Fitting an antibody to an ArsR-type helix-turn-helix protein

This site on an HTH arsR-type domain-containing protein mixes arginines, small hydrophobic patches and polar groups across helices, strands and loops. A binder has to cover the nonpolar surface while compensating the charged and polar groups for the water they lose.

Target sequence: MVPLYQAKTELFRALGNPVRIRVLELLYDSPKPVHRLLAEIPIEGSRLSQQLGILRGAGLVTARRDGNTVEYALSTGEVAELMATARRILAHLATGQEELLAELRVERAS

Starting antibody Fv: VH: QVQLVQSGAEVKKPGASVKVSCKGSGYTFTDHYLHWVRQAPGQRLEWIGEIDPKNGKTKYNQKFKGRVTLTVDISASTAYMELSSLRSEDTAVYYCAREEVLFLPLTIAIWGQGTLVTVSS VL: DVVMTQSPLSLPVTPGEPASISCRSSQSLVNLDGLNLLNWYLQKPGQSPQLLIYGASNRASGVPDRFSGSGSGTDFTLKISRVEAEDVGVYYCMQSNHDPFTFGQGTKVEIK

Modelled complex:
């Protein structure tokens, strides 16, 4: 059995790619067929397939065959919540940088 | 490693049935459609049908409909193809093959070793 | 059924030379996503088929870059830039856009 912190590490490794993040963002509000993902992420299909494979292997997306097409969806609503939480963390970090810059301005004025 | 291991060769008489097994290992069995394909000696490959192991849903080449049944045993990670009312024309190597999950569907990539079924009078 | 027609059916080659195999379908293989559901397989002597190309032009994992696929709609080509001894066998195209899925007759590539 893998310790939880190692499992979390693997989860975040799966998120640590701009194409994969972009896929998750596109799937935020609805499942999408592959051509919609390719329209927004103009990379070769084989490259997208590799990234979709990593996301699916990590349990972050599901794929459903629909006749001769494929639809992708977020696996759970928690994936969407994770993306929203990541946004809030980035906003907090930006606020911290503003506070540091304000402190630097005070030091200069003094 | 991903593997599909099939049952051994079979010799049958016309009118009999055959059931070929295909055991998957090295992957999550229910995540991939399985396909069955046969090849008569010196002939082209011929698609028999597919099964979704998750729910047992099947689709068959109409040429075989009524004679072929595809099933799975999820707990054993094993798929089965049963072909009934055998004829000499059914003499072939029968393959199971796993569909990959890619950006496009129906990419049959991993094949079993094949099972020779001989129907002799 | 969609008829898949390969040309040539027999292709003797000298090692190091290029090879080209044509596959024509009786109906369009373009799916609703605008992708071609056409695969190429190599069946080496005594072996199961192995995937070379999927979606007309995408090399499968582990396939050398001397193999390339092209074409769209009804006309497709597999090219081998420099044939090696290990490339001998029968090459098949397969369509999965229309039920039932169908294969070409095969092209036997052999060293002359």
């Amino acid at each position: 059995m893998v310790p939880l912190y190692q499992a979390k590490t693997e989860l975040f490794r799966a998120l640590g790619n701009p194409v994969r993040i972009r896929v998750l963002e596109l799937l935020y509000d609805s499942p999408k067929p592959v051509h919609r993902l390719l329209a927004e992420i103009p990379i070769e299909g084989s490259r997208l397939s590799q990234q979709l494979g990593i996301l699916r292997g990590a349990g972050l997306v599901t794929a459903r065959r629909d006749g001769n097409t494929v639809e992708y969806a977020l696996s759970t609503g928690e994936v969407a919540e994770l993306m929203a939480t990541a946004r809030r963390i980035l906003a907090h970090l930006a606020t911290g940088q503003e506070e540091l810059l304000a402190e630097l301005r005070v030091e200069r004025a003094s | 490693q991903v593997q599909l291991v099939q049952s051994g060769a079979e010799v049958k008489k016309p009118g009999a049935s055959v059931k070929v097994s295909c055991k998957g290992s090295g992957y999550t069995f229910t995540d991939h459609y399985l396909h069955w394909v046969r090849q008569a000696p010196g002939q082209r490959l011929e698609w028999i049908g597919e099964i979704d192991p998750k729910n047992g849903k099947t689709k068959y080449n109409q040429k075989f409909k009524g004679r072929v049944t595809l099933t799975v045993d999820i707990s054993a990670s094993t798929a089965y193809m049963e072909l009934s009312s055998l004829r000499s024309e059914d003499t072939a190597v029968y393959y199971c093959a796993r569909e990959e999950v890619l950006f496009l569907p129906l990419t049959i990539a991993i094949w079993g070793q094949g099972t020779l079924v001989t129907v002799s009078s | 059924d969609v008829v898949m027609t390969q040309s040539p059916l027999s292709l003797p080659v000298t090692p190091g030379e290029p090879a080209s195999i044509s596959c024509r379908s009786s109906q369009s293989l373009v799916n609703l996503d605008g992708l071609n559901l056409l695969n190429w397989y190599l069946q080496k002597p005594g072996q199961s088929p192995q995937l070379l190309i999927y979606g007309a032009s995408n090399r499968a994992s582990g396939v050398p870059d001397r193999f390339s696929g092209s074409g769209s709609g009804t006309d497709f080509t597999l090219k081998i830039s420099r044939v090696e001894a290990e490339d001998v066998g029968v090459y098949y195209c397969m369509q999965s856009n229309h039920d039932p899925f169908t294969f070409g007759q095969g092209t036997k590539v052999e060293i002359k």

Antibody residues are marked HC (heavy chain) or LC (light chain), and numbering is sequential along each chain. All structures and outcomes here are computed, so they are plausible estimates and not measurements. Each mutant is compared with the reference, the best design so far, and its replacements carry forward only where stated.

Mutant 1. HC F103P replaces a CDR-H3 ring lying against target V34, G45 and S49, while LC L35F changes a CDR-L1 leucine with no steady contact. The modelled interface improves, and this becomes the reference. LC F35 now covers target V34 and G45, and the proline only grazes target S49 and V70. One ring seems to take over from the other, though the two effects cannot be separated.

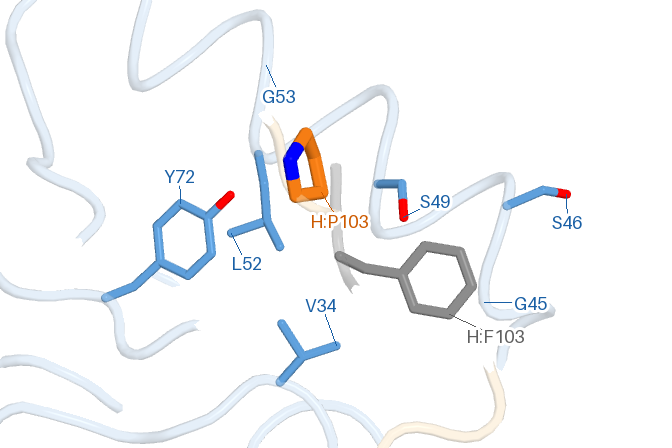
HC F103P near target V34, G45 and S49, with the old side chain gray, the new one orange and target residues blue. Here and below, any dashes link polar atoms that lie close in one sampled model; some don't hold up in repeat predictions, and the text doesn't count them.

Mutant 2. HC K59Y removes a like charge near target R65, HC L106W enlarges a leucine against target R65 and N68, and LC N97Q lengthens a hydrogen-bond partner of that N68. The combination is predicted to be strongly deleterious. No reliable pose emerges, so crowding by the larger side chains is only a guess.

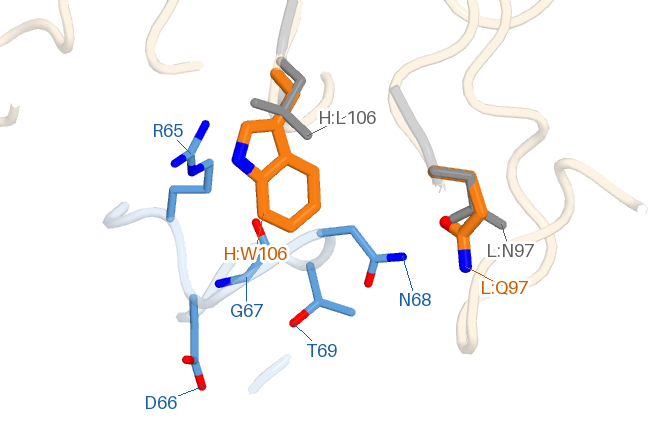
HC L106W and LC N97Q, overlaid on the reference pose near target R65 and N68.

Mutant 3. HC E50D shortens an acid salt-bridged to target R65, and HC L102I reshapes a leucine that brushes target V70 and Y72. The pair is computed to be unfavorable. The binding geometry is uncertain, but aspartate may reach the arginine less easily.

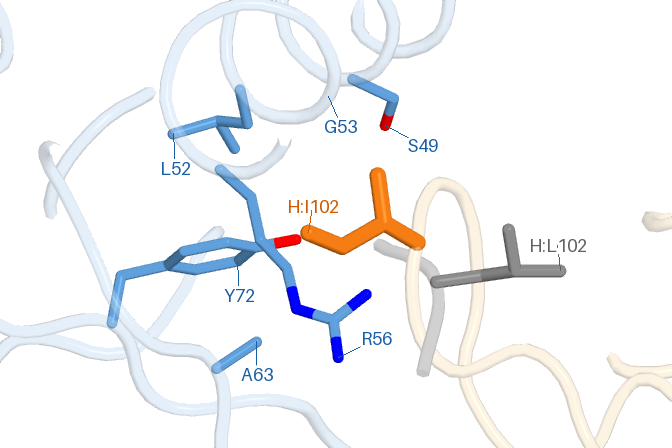
HC L102I near target L52, R56 and Y72.

Mutant 4. HC V101L extends a valine with no stable contact, and HC L106F puts a ring where leucine meets target R65 and N68. The modelled interface deteriorates. Without a dependable pose, the contacts cannot say why.

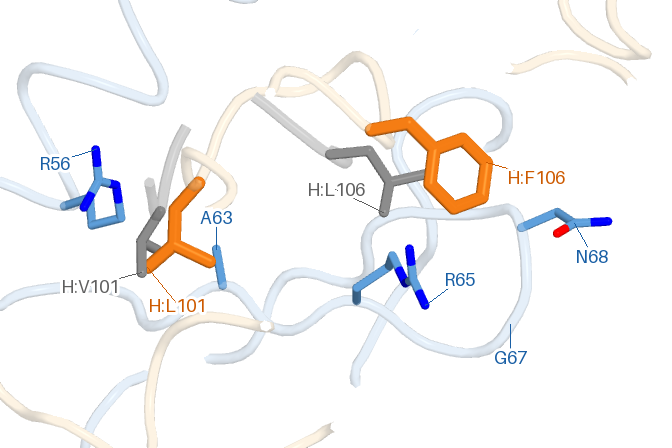
HC V101L and HC L106F near target R56, R65 and N68.

Mutant 5. HC Y33Q and HC H35E replace residues that respectively rest on and graze target R65. LC D33Q replaces an aspartate hydrogen-bonded to the backbone and side chain of target H35. Together they are predicted to be very harmful. The antibody cannot be placed confidently, perhaps because two anchoring regions change at once.

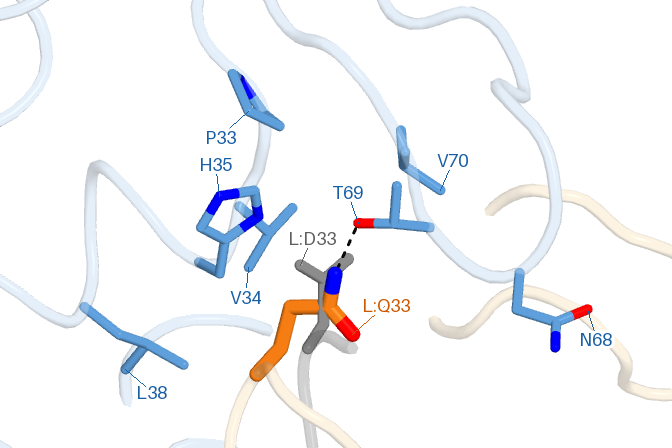
LC D33Q near target V34, H35 and T69.

Mutant 6. HC L102W and HC P103L enlarge residues in light contact around target V70, while LC N31H replaces a hydrogen-bond partner of the target N68 backbone. The result is computed to be highly unfavorable. The pose is unresolved, but added bulk and the loss of proline's constraint could disturb CDR-H3.

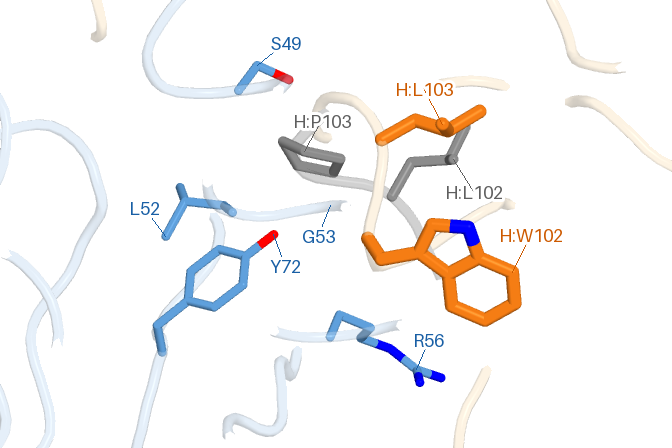
HC L102W and HC P103L near target S49, L52 and Y72.

Mutant 7. LC N31V removes the amide bonded to the target N68 backbone, and LC F35R exchanges the ring on target V34 and G45 for a cation. The modelled interface deteriorates sharply. No trustworthy pose results; plausibly, each site now meets a side chain of unsuitable polarity.

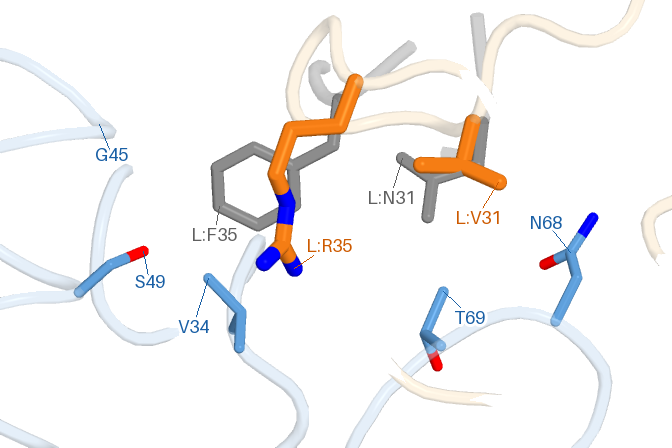
LC N31V and LC F35R near target V34, G45 and N68.

Mutant 8. HC D52S and HC E99W replace acids that form salt bridges with target R64 and R65, respectively. This is predicted to be severely deleterious. The new contacts are uncertain, but lost charge complementarity is a likely cause.

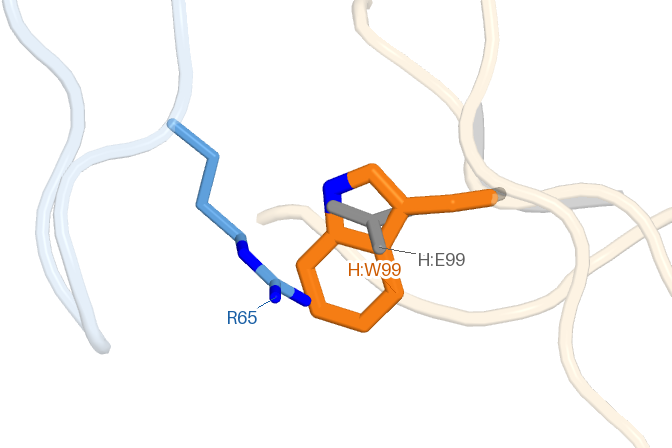
HC E99W, overlaid on the reference pose beside target R65.

Mutant 9. HC V101L again extends the valine that lacks a steady partner, now with LC L32A, which trims a leucine resting on target H35. The pair is predicted to be beneficial and enters the reference. HC L101 lies along target A63, R64 and R65. HC L102 gains target L52 and HC L104 gains target V34 and S49, while HC P105 loses its packing. A resettled CDR-H3 may explain the gain, although the lightly touching LC A32 could contribute.

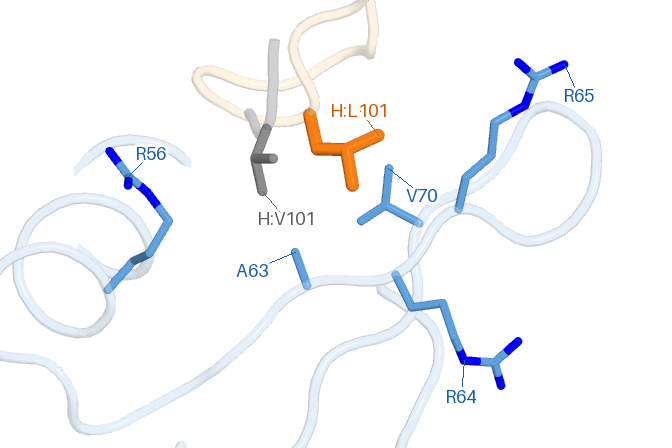
HC V101L near target A63, R64 and R65.

Mutant 10. HC L106S shrinks a leucine packed against target R65, N68 and V70, and LC F101W enlarges a ring that skims target R65. The change is computed to be unfavorable. Both new residues make only glancing contact, suggesting that nothing makes up for the leucine's lost packing.

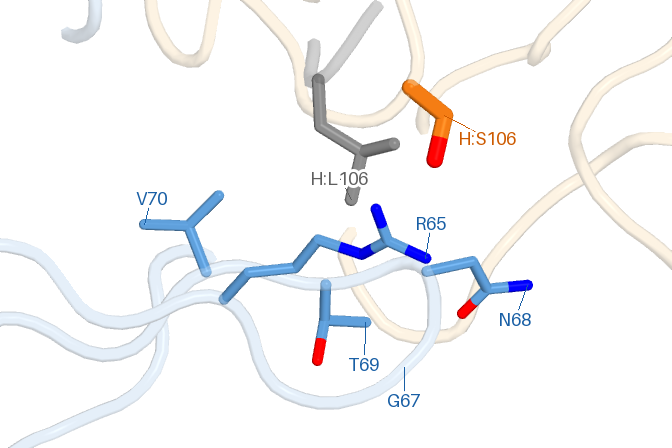
HC L106S near target R65, N68 and V70.

Mutant 11. HC L104V shortens a leucine on target V34, S49 and V70, while HC L106F replaces the one on target R65, N68 and V70. The modelled interface deteriorates greatly. The valine holds no steady contact, even the backbone hydrogen bond to target S49 is gone, and the phenylalanine misses target V70. Leucine's reach and shape probably fit these places better.

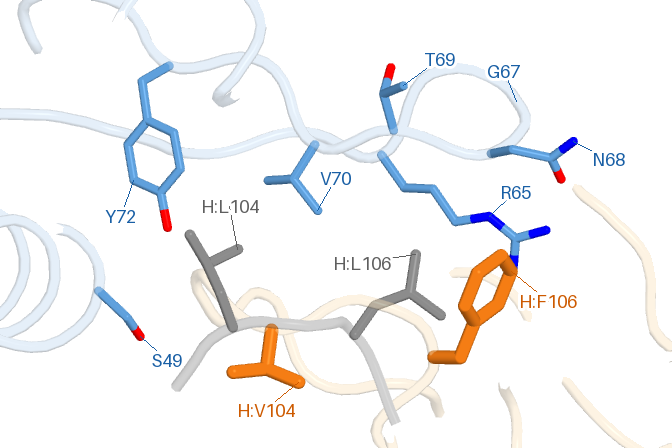
HC L104V and HC L106F near target S49, R65 and V70.

Mutant 12. HC L101V shortens the leucine on target A63, R64 and R65, HC P105I replaces a proline now without steady contact, and LC N97S shortens an asparagine hydrogen-bonded to target N68. The set is computed to be highly favorable and gives the new reference. The backbones of HC V101 and HC P103 gain hydrogen bonds to target R56 and Y72, respectively, and LC S97 keeps only its backbone bond to target N68. HC I105 merely brushes target V70, so any benefit from it may come from freeing the loop's backbone.

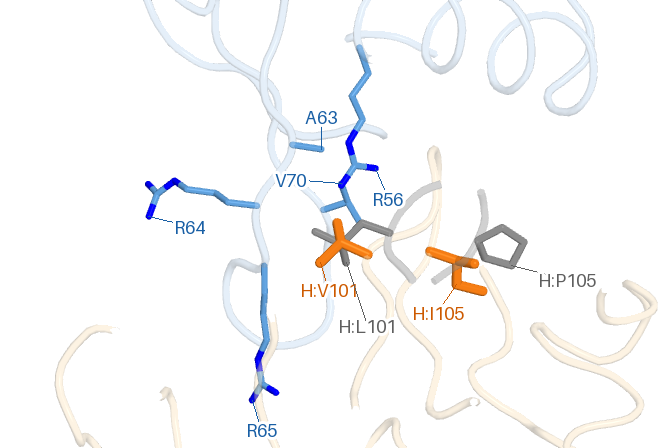
HC L101V and HC P105I near target R56, A63 and V70.

Mutant 13. HC V101Y enlarges the valine on target A63, R64 and V70, LC D33N neutralizes the aspartate bonded to target H35, and LC L37A trims a leucine on target N68. These replacements are predicted to be very harmful. The alanine loses contact, the tyrosine leaves target A63 and R64, and HC L104 comes off target V34 and G45. LC N33 adds hydrogen bonds, but apparently they do not repay the lost packing or charge.

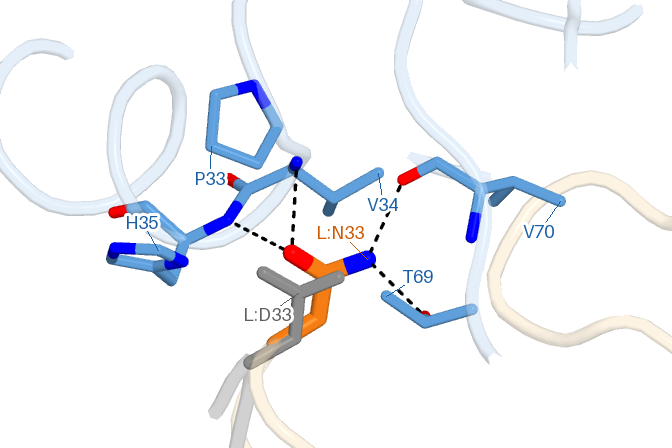
LC D33N near target V34, H35 and T69.

Mutant 14. HC L104S puts a hydroxyl where leucine covers target V34, G45 and S49, and LC A32L restores leucine where alanine grazes target H35. The modelled interface deteriorates. The serine hydrogen-bonds to target S49 and LC L32 rests on target H35, but LC F35 loses target L38. Poorer hydrophobic coverage may outweigh the new contacts.

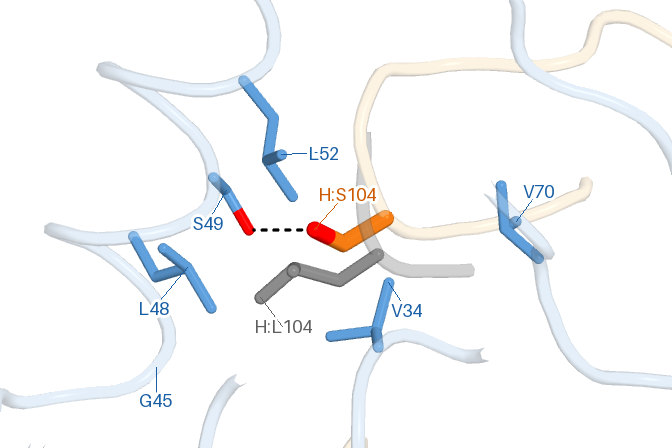
HC L104S near target V34, G45 and S49.

Mutant 15. LC N31S and LC D33S shorten the CDR-L1 residues that hydrogen-bond to target N68 and H35. The pair is predicted to be strongly deleterious. Those bonds vanish, as does the salt bridge from HC E50 to target R65, which suggests that CDR-L1 helps position the whole Fv.

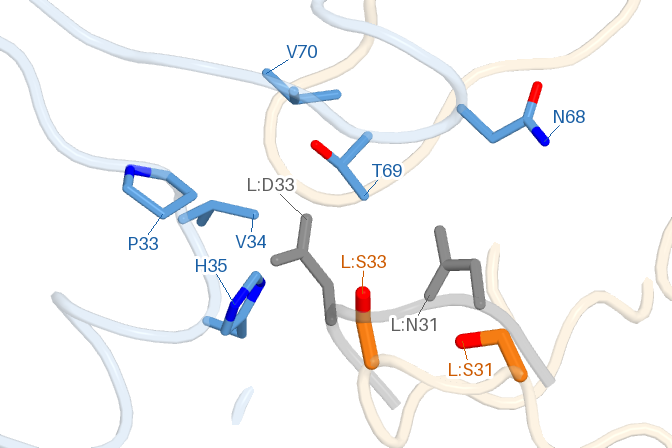
LC N31S and LC D33S near target H35 and N68.

Mutant 16. HC V101L and HC P103N replace the residues whose backbones bond to target R56 and Y72. The outcome is computed to be unfavorable. Both bonds are lost, although the asparagine finds one with target S49. Since HC L101 was part of a gain in mutant 9, its value probably depends on the surrounding loop.

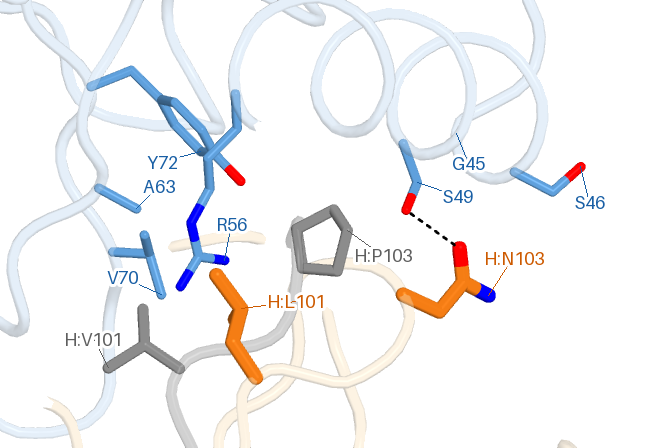
HC V101L and HC P103N near target S49, R56 and Y72.

Mutant 17. HC K59Q removes the positive charge near target R65, and HC E99Q neutralizes an acid salt-bridged to it. The modelled interface deteriorates markedly. HC Q59 makes no steady contact, and HC Q99 offers the arginine only a hydrogen bond. Losing the ion pair probably costs more than relieving the repulsion returns.

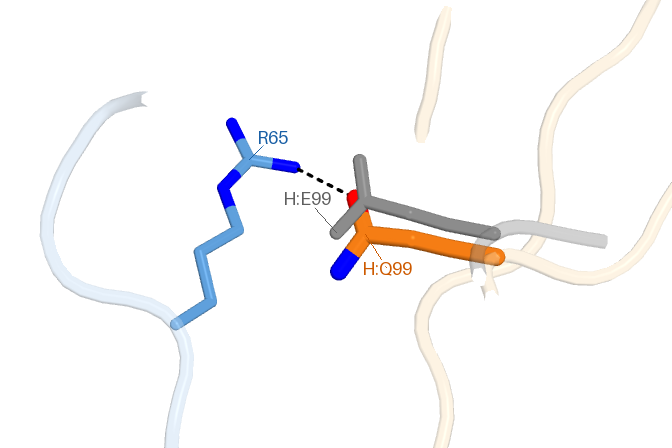
HC E99Q beside target R65.

The best design overall is mutant 12, computed to be far more favorable than the start, with a confidently modelled interface. It carries HC F103P, HC P105I, LC L32A, LC L35F and LC N97S.

Final sequence: VH: QVQLVQSGAEVKKPGASVKVSCKGSGYTFTDHYLHWVRQAPGQRLEWIGEIDPKNGKTKYNQKFKGRVTLTVDISASTAYMELSSLRSEDTAVYYCAREEVLPLILTIAIWGQGTLVTVSS VL: DVVMTQSPLSLPVTPGEPASISCRSSQSLVNADGFNLLNWYLQKPGQSPQLLIYGASNRASGVPDRFSGSGSGTDFTLKISRVEAEDVGVYYCMQSSHDPFTFGQGTKVEIK

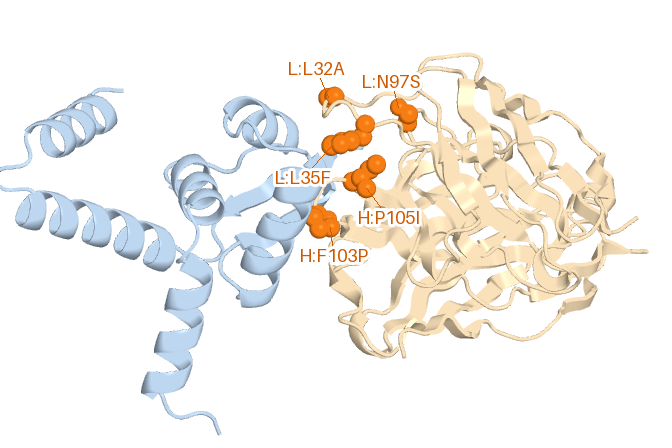
The final complex, with the target pale blue, the binder pale orange and side chains that differ from the start as orange spheres.

Every mutant combines replacements, so preferences at single positions are inferences. Around target R65, the predictions favor two long acids, HC E50 and HC E99, with the ring of HC Y33 alongside. At target H35 and N68, they favor hydrogen bonds from LC D33 and LC N31, supported by a small LC A32 and nonpolar LC L37. The patch at target V34 and L38 suits aromatic LC F35.

In CDR-H3, the predictions favor moderate aliphatic side chains: HC L104 and HC L106 for packing, and HC V101 and HC P103 for packing and backbone hydrogen bonds, in a loop with isoleucine at HC 105. They argue against removing the acids, crowding this loop with aromatic rings, shrinking its packing leucines, or trading hydrophobic contact for extra hydrogen bonds.